# A nanobody against an anti-sigma factor antagonist

The target was an anti-sigma factor antagonist from Pseudomonadota. Its binding site combined a helical surface, bearing both charged and hydrophobic side chains, with a neighbouring loop whose backbone was open to hydrogen bonding.

Target sequence: MNLPTREQAGVLIVSVSGRIDHNASEEFTKALEPLLDRCAKGCPALLLDFSGVDYISSAGLRVLMLASRRSKVQQGVFAIAALQPMVQEVFAISRFNLIVPCYISVDAACRVIGA

Starting nanobody (VHH): QVQLVESGGGLVQAGGSLRLSCAASGRTSSILIMAWFRRAPGKEREFVAAISWSSGRTYYTDSVKGRFTISRDHAKNTVSLQMNSLRPEDTAVYYCAALHVPTRTGRLKMSWGQGTRVTVSA

Predicted starting complex, target first:
């Protein structure tokens, strides 16, 4: 799985796309690891841009939950932005927005978590 | 901000029906999803049903499929839960919830009502 990155307002933005189903979850975990390594105190916030994600399974949510837990241990800032409607529904049902900060857009997130 | 007020709870015999209603007020244009959760005595709050505010797509937990129907009314900014074929295990406090976006920060927030009690007697 390829996770392109860019910086905006002191935030490391990671573009995620496609379906994060049971089959993709291991690849997603592995692709996130080097980015999470840098999600620590004094480092740029890590923002996942979900605008390209049209589906997420419970396995995918577990990957995000573990990523959030790791970022907290490292005193880093981890957030998600730009959920498509179907993913919004999954997050509401699971109350996942209580675990990871979610923003309507990348720009909105950067105004809050940026340098 | 979004404020939510539930109504329609009460006592009903098993096999009966109730209709819950939730009125939303405040910045209701920012609502993305409305949902019902419930908390039975001694248990954790659990998901019951949800409806996408714009599309009308619905979701239900397995134990209520075919018995409960969630619906929305854009004109009144309300969501309803029609509960048919009620069972004693449906006894709980039912909470209305909204996933919404305050314009100031753009951060998604879940707001909750205070709950309405439903008791289903055998």
């Amino acid at each position: 799985m390829n996770l392109p990155t860019r910086e905006q307002a002191g935030v490391l933005i990671v573009s995620v796309s496609g379906r994060i189903d049971h089959n993709a979850s291991e690849e997603f975990t592995k692709a996130l690891e080097p980015l999470l390594d840098r999600c620590a105190k004094g480092c740029p916030a890590l923002l996942l841009d979900f605008s390209g994600v049209d589906y997420i399974s419970s396995a995918g949510l577990r990957v995000l939950m573990l990523a959030s837990r790791r970022s907290k241990v490292q005193q880093g800032v981890f957030a998600i932005a730009a959920l498509q409607p179907m993913v919004q529904e999954v997050f509401a049902i699971s109350r996942f927005n209580l675990i990871v900060p979610c923003y309507i857009s990348v720009d909105a997130a950067c105004r809050v978590i940026g340098a | 901000q979004v404020q939510l007020v539930e109504s329609g709870g009460g006592l009903v015999q098993a096999g009966g029906s109730l209709r819950l209603s939730c009125a939303a007020s405040g910045r209701t244009s920012s609502i993305l999803i409305m949902a019902w959760f419930r908390r039975a005595p001694g248990k954790e709050r659990e998901f019951v049903a949800a409806i996408s505010w714009s599309s009308g797509r619905t979701y239900y937990t397995d134990s209520v499929k075919g018995r409960f129907t969630i619906s929305r009314d854009h004109a009144k900014n309300t969501v309803s839960l029609q509960m048919n074929s009620l069972r004693p295990e449906d006894t709980a406090v039912y909470y209305c919830a909204a996933l919404h976006v305050p314009t100031r920060t753009g951060r998604l927030k879940m707001s909750w009502g205070q709950g309405t009690r439903v008791t289903v007697s055998a």

Numbering runs sequentially along each chain, not by an antibody scheme. Every outcome below came from a predicted interface score rather than a measured affinity, and the structures were computed too.

At the start, binder I33, F47, Y59, L99 and M110 covered the helical patch of target Q88, E89, A92 and I93, while framework F37, R45 and W112 met target R95. The binder's third variable loop, CDR3, ran along the target loop from P101 to I104. Each mutant was made from and compared with the parent sequence, meaning the best design so far, and mutations were carried forward only where stated.

Mutant 1. S52V with R107M gave a large predicted loss. In CDR3, R107 had rested against target P101 and Y103, whereas methionine reached only Y103. In CDR2, valine gave up the serine's faint contact with target E89. Binder R45 also lost its backbone hydrogen bond to target R95, and binder Y59 left target I93, so the damage may have been spread across the interface.

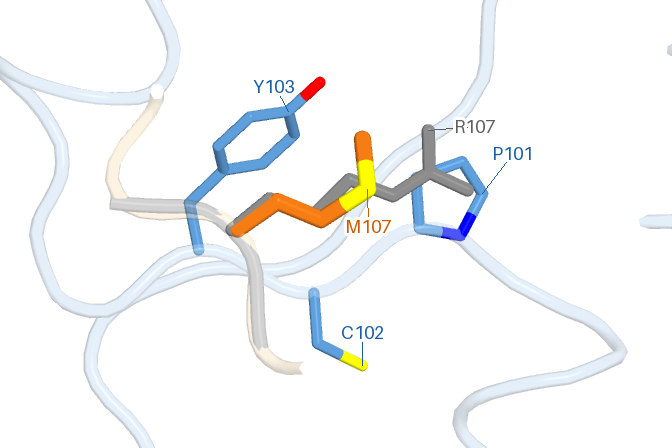
R107M is shown with the old side chain in gray, the new one in orange and target P101, C102 and Y103 in blue. Here and below, any dashes link polar atoms that lie close in one sampled model; the description keeps to bonds found in a majority of the models.

Mutant 2. L99Q and G106I made a far poorer predicted binder. Binder L99 had covered target A92, and G106 had formed a backbone hydrogen bond with target I104. The mutant could not be placed reliably, leaving its contacts unknown. A branched side chain in place of glycine may have crowded the backbone pairing, though the polar glutamine could also have contributed.

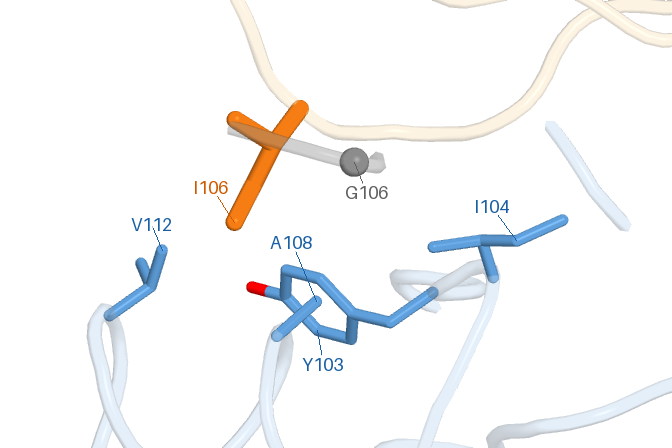
G106I is shown with target Y103, I104, A108 and V112.

Mutant 3. With S52Y, Y59H and R107F, computed binding went down sharply. Binder S52 had grazed target E89, Y59 had hydrogen-bonded to that glutamate and lain against target I93, and R107 had met the target loop. No dependable binding arrangement emerged, so the loss could not be traced to any one of the new rings.

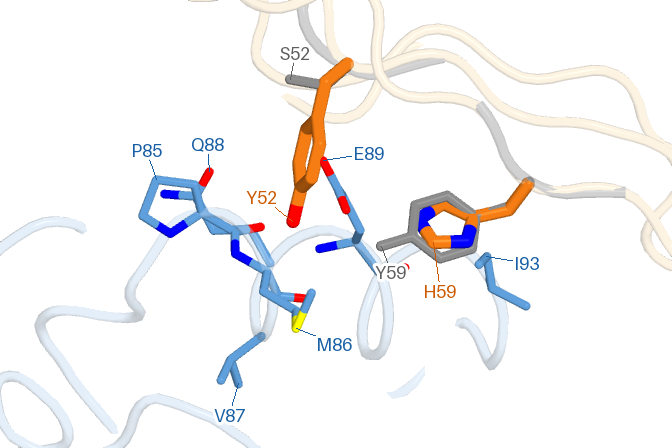
Y59H and S52Y are shown near target M86, E89 and I93, with the mutant laid onto the earlier design's pose.

Mutant 4. The combination of R57Y, L108V and M110Q was far inferior by the score. Binder L108 had paired its backbone with target C102 and nestled against C102, Y103 and I104. Binder M110 had covered target A92, while R57 had been peripheral. The mutant's position was uncertain, but shortening the leucine and making position 110 polar plausibly weakened CDR3's hydrophobic contacts.

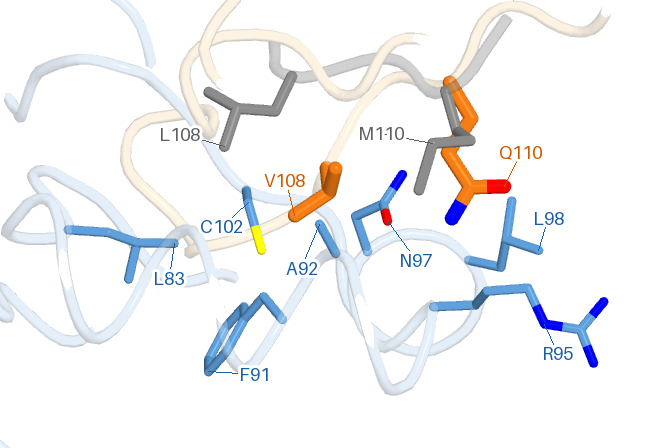
L108V and M110Q are shown near target A92, R95, N97 and C102, with the mutant laid onto the earlier design's pose.

Mutant 5. L32P, S55I and L99I together brought a large predicted loss. Binder I99 still touched target A92, and positions 32 and 55 lost only marginal contacts, but the whole nanobody shifted. Despite new contacts along the helix, binder I33 came off target A92 and binder V101 came off target I104. Proline, which restricts the backbone, may have reshaped CDR1.

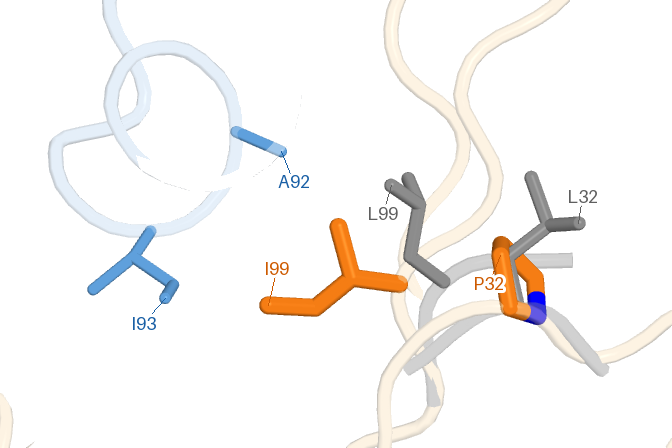
L99I and L32P are shown with target A92 and I93, with the old binder laid onto the new pose.

Mutant 6. After I33L, R57H and G106A, computed binding fell steeply. Binder H57 gained a hydrogen bond to target E89, and A106 kept the backbone bond to target I104. However, leucine at 33 missed target Q88, binder L99 left target A92, and binder R45 lost its bond to target R95. These losses apparently outweighed the added hydrogen bond.

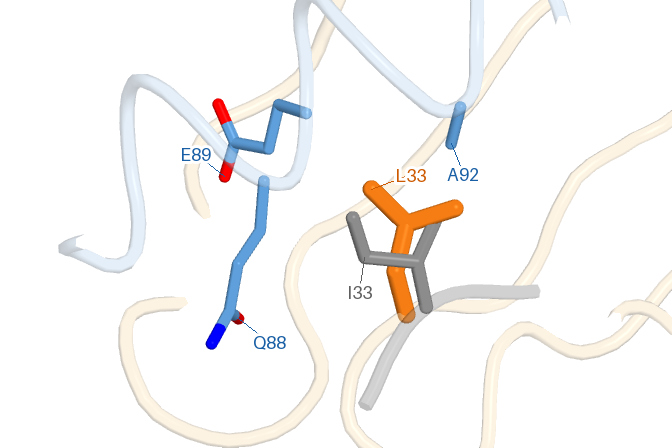
I33L is shown with target Q88, E89 and A92.

Mutant 7. M110I alone made a poorer predicted binder. This CDR3 side chain moved from target A92 to R95 and N97, and binder T105 picked up target V112. Flexible, unbranched methionine probably reached the small hydrophobic alanine more easily than isoleucine, which ended up beside polar residues.

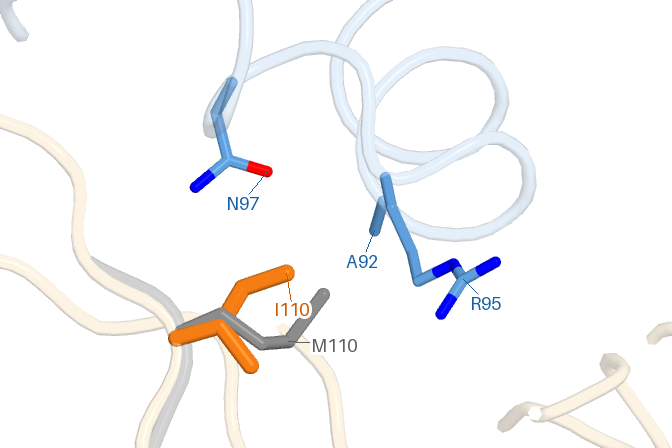
M110I is shown with target A92, R95 and N97.

Mutant 8. Y59F left computed binding about the same. Removing the hydroxyl from this CDR2 tyrosine eliminated its hydrogen bond to target E89, but the ring still lay against E89 and I93. The ring therefore seemed to supply most of this residue's contribution. The parent sequence kept tyrosine.

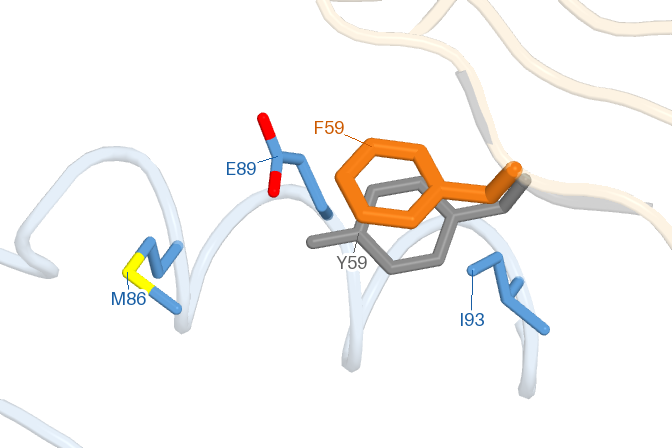
Y59F is shown with target M86, E89 and I93.

Mutant 9. I33H on its own was far inferior by the score. The CDR1 isoleucine had sat against target Q88, E89 and A92, and with histidine no trustworthy complex was predicted. A broad, rigid ring may have been hard to accommodate so close to the helix.

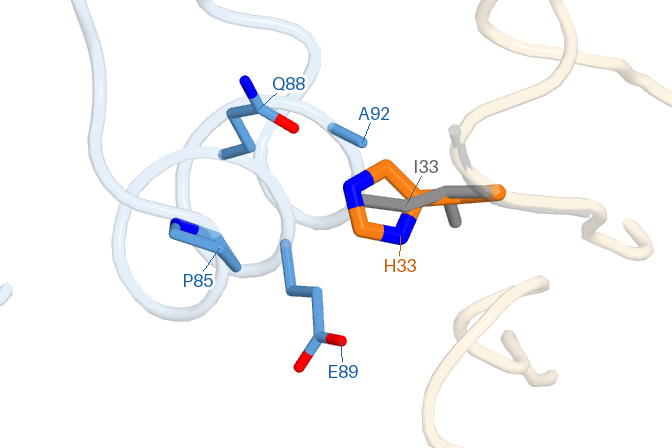
I33H is shown with target P85, Q88, E89 and A92.

Mutant 10. A50L produced a large predicted gain. The CDR2 alanine had scarcely reached target I93, whereas leucine pressed against both I93 and E89. The longer hydrophobic side chain probably filled spare room over the helix, more than offsetting the lost contact between binder L99 and target A92. This mutant became the parent sequence.

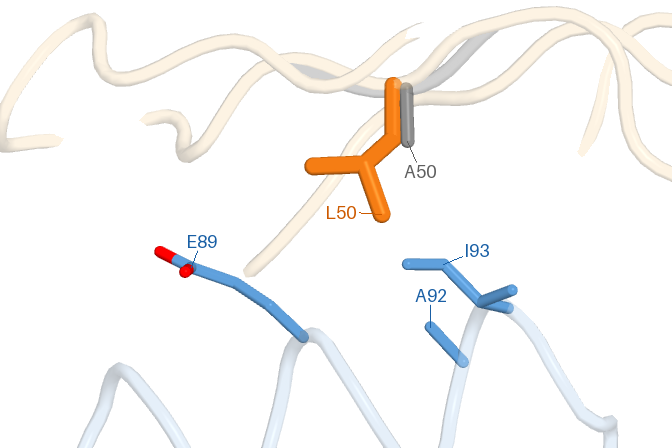
A50L is shown with target E89, A92 and I93.

Mutant 11. Pairing L32I with R107Y gave a much poorer predicted binder. Position 32 stayed at the fringe, and tyrosine kept the arginine's contacts with target P101 and Y103. Next door, however, binder L108 lost target Y103 and I104, while binder Y59 lost target I93. The new ring may have preserved its own contacts at its neighbour's expense.

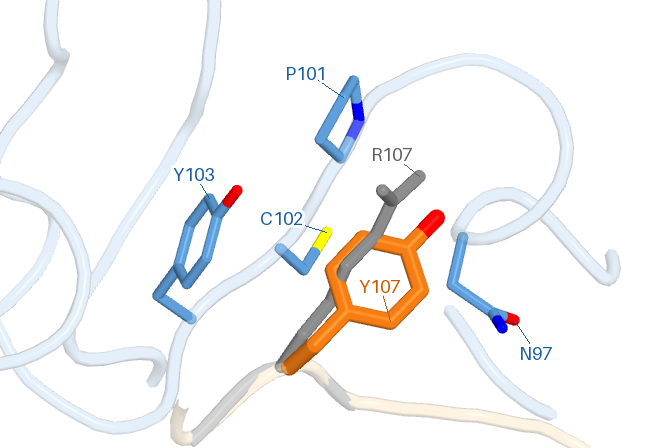
R107Y is shown with target N97, P101, C102 and Y103.

Mutant 12. I33V with R107Q scored about level with the parent sequence. The smaller valine drew back from the helix, and glutamine kept target Y103 but not P101. In possible compensation, binder S52 hydrogen-bonded to target E89 and binder L99 settled onto target Q88 and A92. Neither mutation was retained.

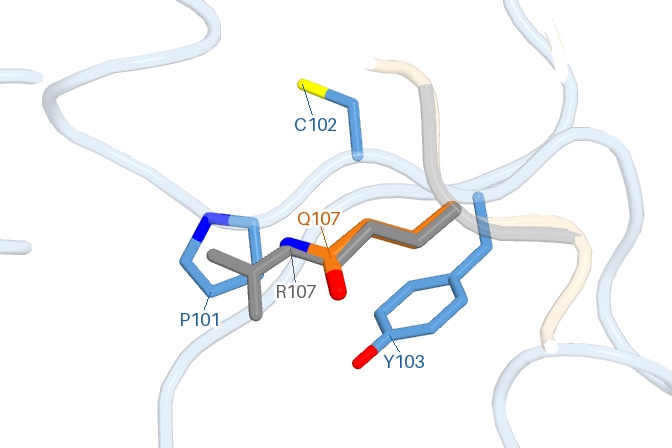
R107Q is shown with target P101, C102 and Y103.

Mutant 13. With S52A, L99F and K109V, computed binding went up. Binder L99 had only skimmed target Q88, A92 and N97, and phenylalanine now lay against them, although binder L108 lost target I104. Positions 52 and 109 remained marginal. The larger ring was thus the likeliest contributor, but it was never tested alone. All three mutations entered the parent sequence.

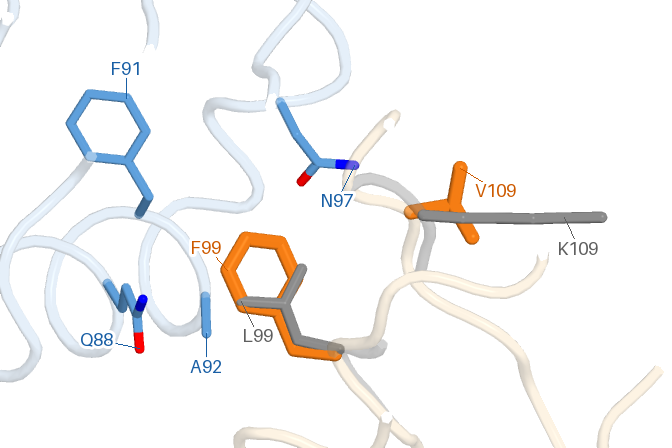
L99F and K109V are shown with target Q88, F91, A92 and N97.

Mutant 14. The pair I33N and P102D was superior by the score. Asparagine made lighter contact with the helix than isoleucine had, and binder position 102 had no lasting target contact before or after, so direct contacts did not explain the result. The benefit may have been indirect: binder A52 met target E89, and binder L108 regained target I104 and formed a backbone hydrogen bond to target N97. Both mutations were carried forward.

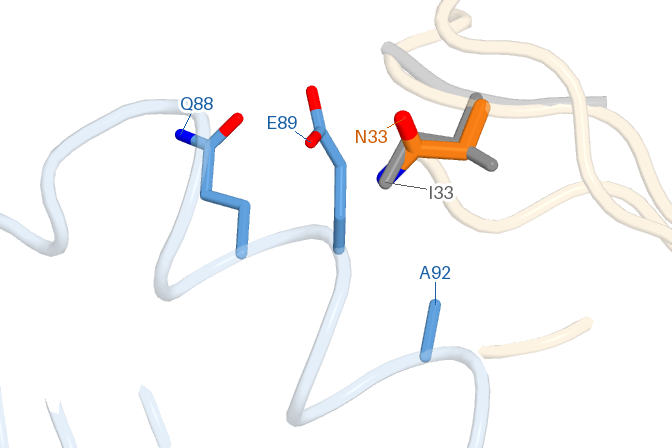
I33N is shown with target Q88, E89 and A92.

Mutant 15. R107Q by itself brought no clear predicted change. Glutamine again held target Y103 while releasing P101, suggesting that neither the positive charge nor the P101 contact was essential. Arginine stayed in the parent sequence.

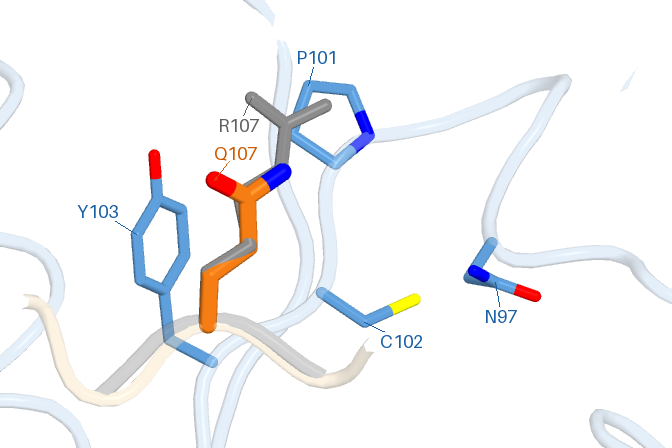
R107Q is shown with target N97, P101, C102 and Y103.

Mutant 16. R57S, G106K and V109I led to a large predicted loss. By now binder R57 lay against target M86 and formed a salt bridge with E89, which serine could not supply. Lysine added bulk where binder G106 paired with target I104, while binder V109 had only brushed target N97. Either of the first two mutations could have been responsible, but the mutant had no reliable placement to settle the matter.

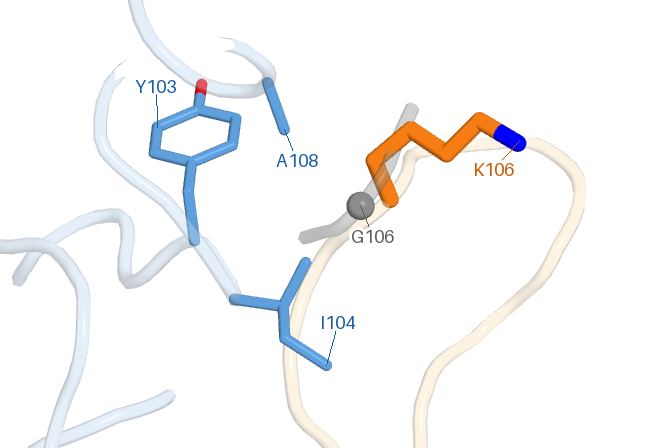
G106K is shown with target Y103, I104 and A108.

Mutant 17. L32E plus T105N sent computed binding far down. Glutamate made fuller contact with target Q88 than leucine had, and position 105 remained loosely beside target Y103, A108 and V112. Binder L108 lost both its hydrogen bond to target N97 and its contact with I104. CDR3 may have been unseated, though contacts at the mutated positions did not show why.

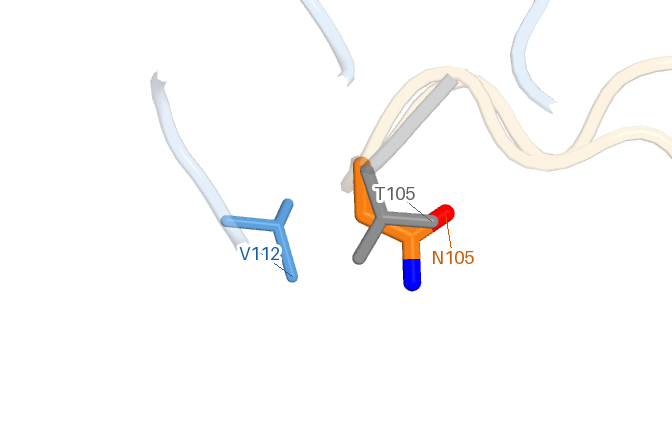
T105N is shown with target V112.

Mutant 18. Combining L32W, N33S and L50Q yielded a far poorer predicted binder. Tryptophan leaned on target Q88, and serine hardly reached the helix. Glutamine at 50 kept target I93 but traded packing against E89 for a hydrogen bond to its backbone. Binder M110 moved from target A92 to R95, and binder L108 left target Y103. A polar amide may have been a poor substitute for leucine, although its effect was not isolated.

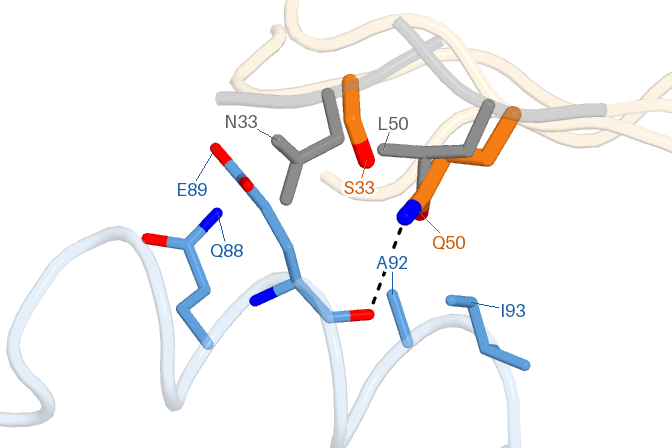
L50Q and N33S are shown with target Q88, E89, A92 and I93.

The best design overall was mutant 14, a far better predicted binder than the start, with a confidently modelled interface. It carried I33N, A50L, S52A, L99F, P102D and K109V.

Final sequence: QVQLVESGGGLVQAGGSLRLSCAASGRTSSILNMAWFRRAPGKEREFVALIAWSSGRTYYTDSVKGRFTISRDHAKNTVSLQMNSLRPEDTAVYYCAAFHVDTRTGRLVMSWGQGTRVTVSA

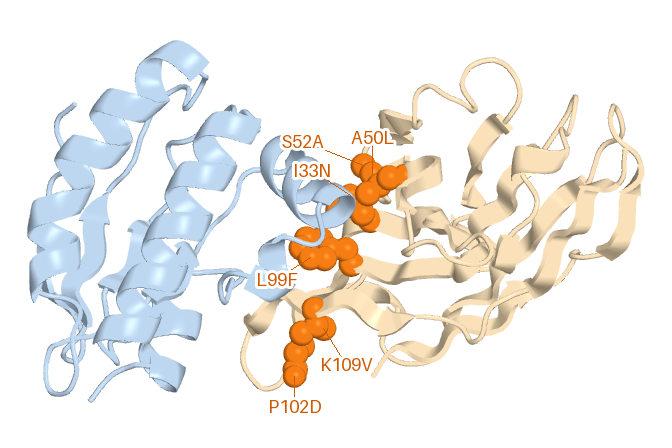
The whole final complex is shown with the target in pale blue, the binder in pale orange and the side chains that differ from the start as orange spheres.

Over the target helix, the predictions favored hydrophobic coverage. The clearest case was leucine at binder position 50, against target E89 and I93. Binder position 59 accepted tyrosine or phenylalanine, methionine suited position 110 better than isoleucine, and phenylalanine at 99 belonged to a favored combination. Binder R57 complemented the charge of target E89. Framework F47 met target I93, and F37 and W112 met target R95, but these aromatics were never varied.

Along the target loop, the predictions favored backbone pairing through binder G106 and L108, with the leucine well seated and arginine or glutamine at 107. They disfavored histidine at binder position 33, where the more compact valine and asparagine were tolerated in combinations. Every mutant that replaced G106, put an aromatic ring at 107, changed L32, or placed glutamine at 50, 99 or 110 also showed a large predicted loss, although each of those mutations came with others and so remained only a suspect.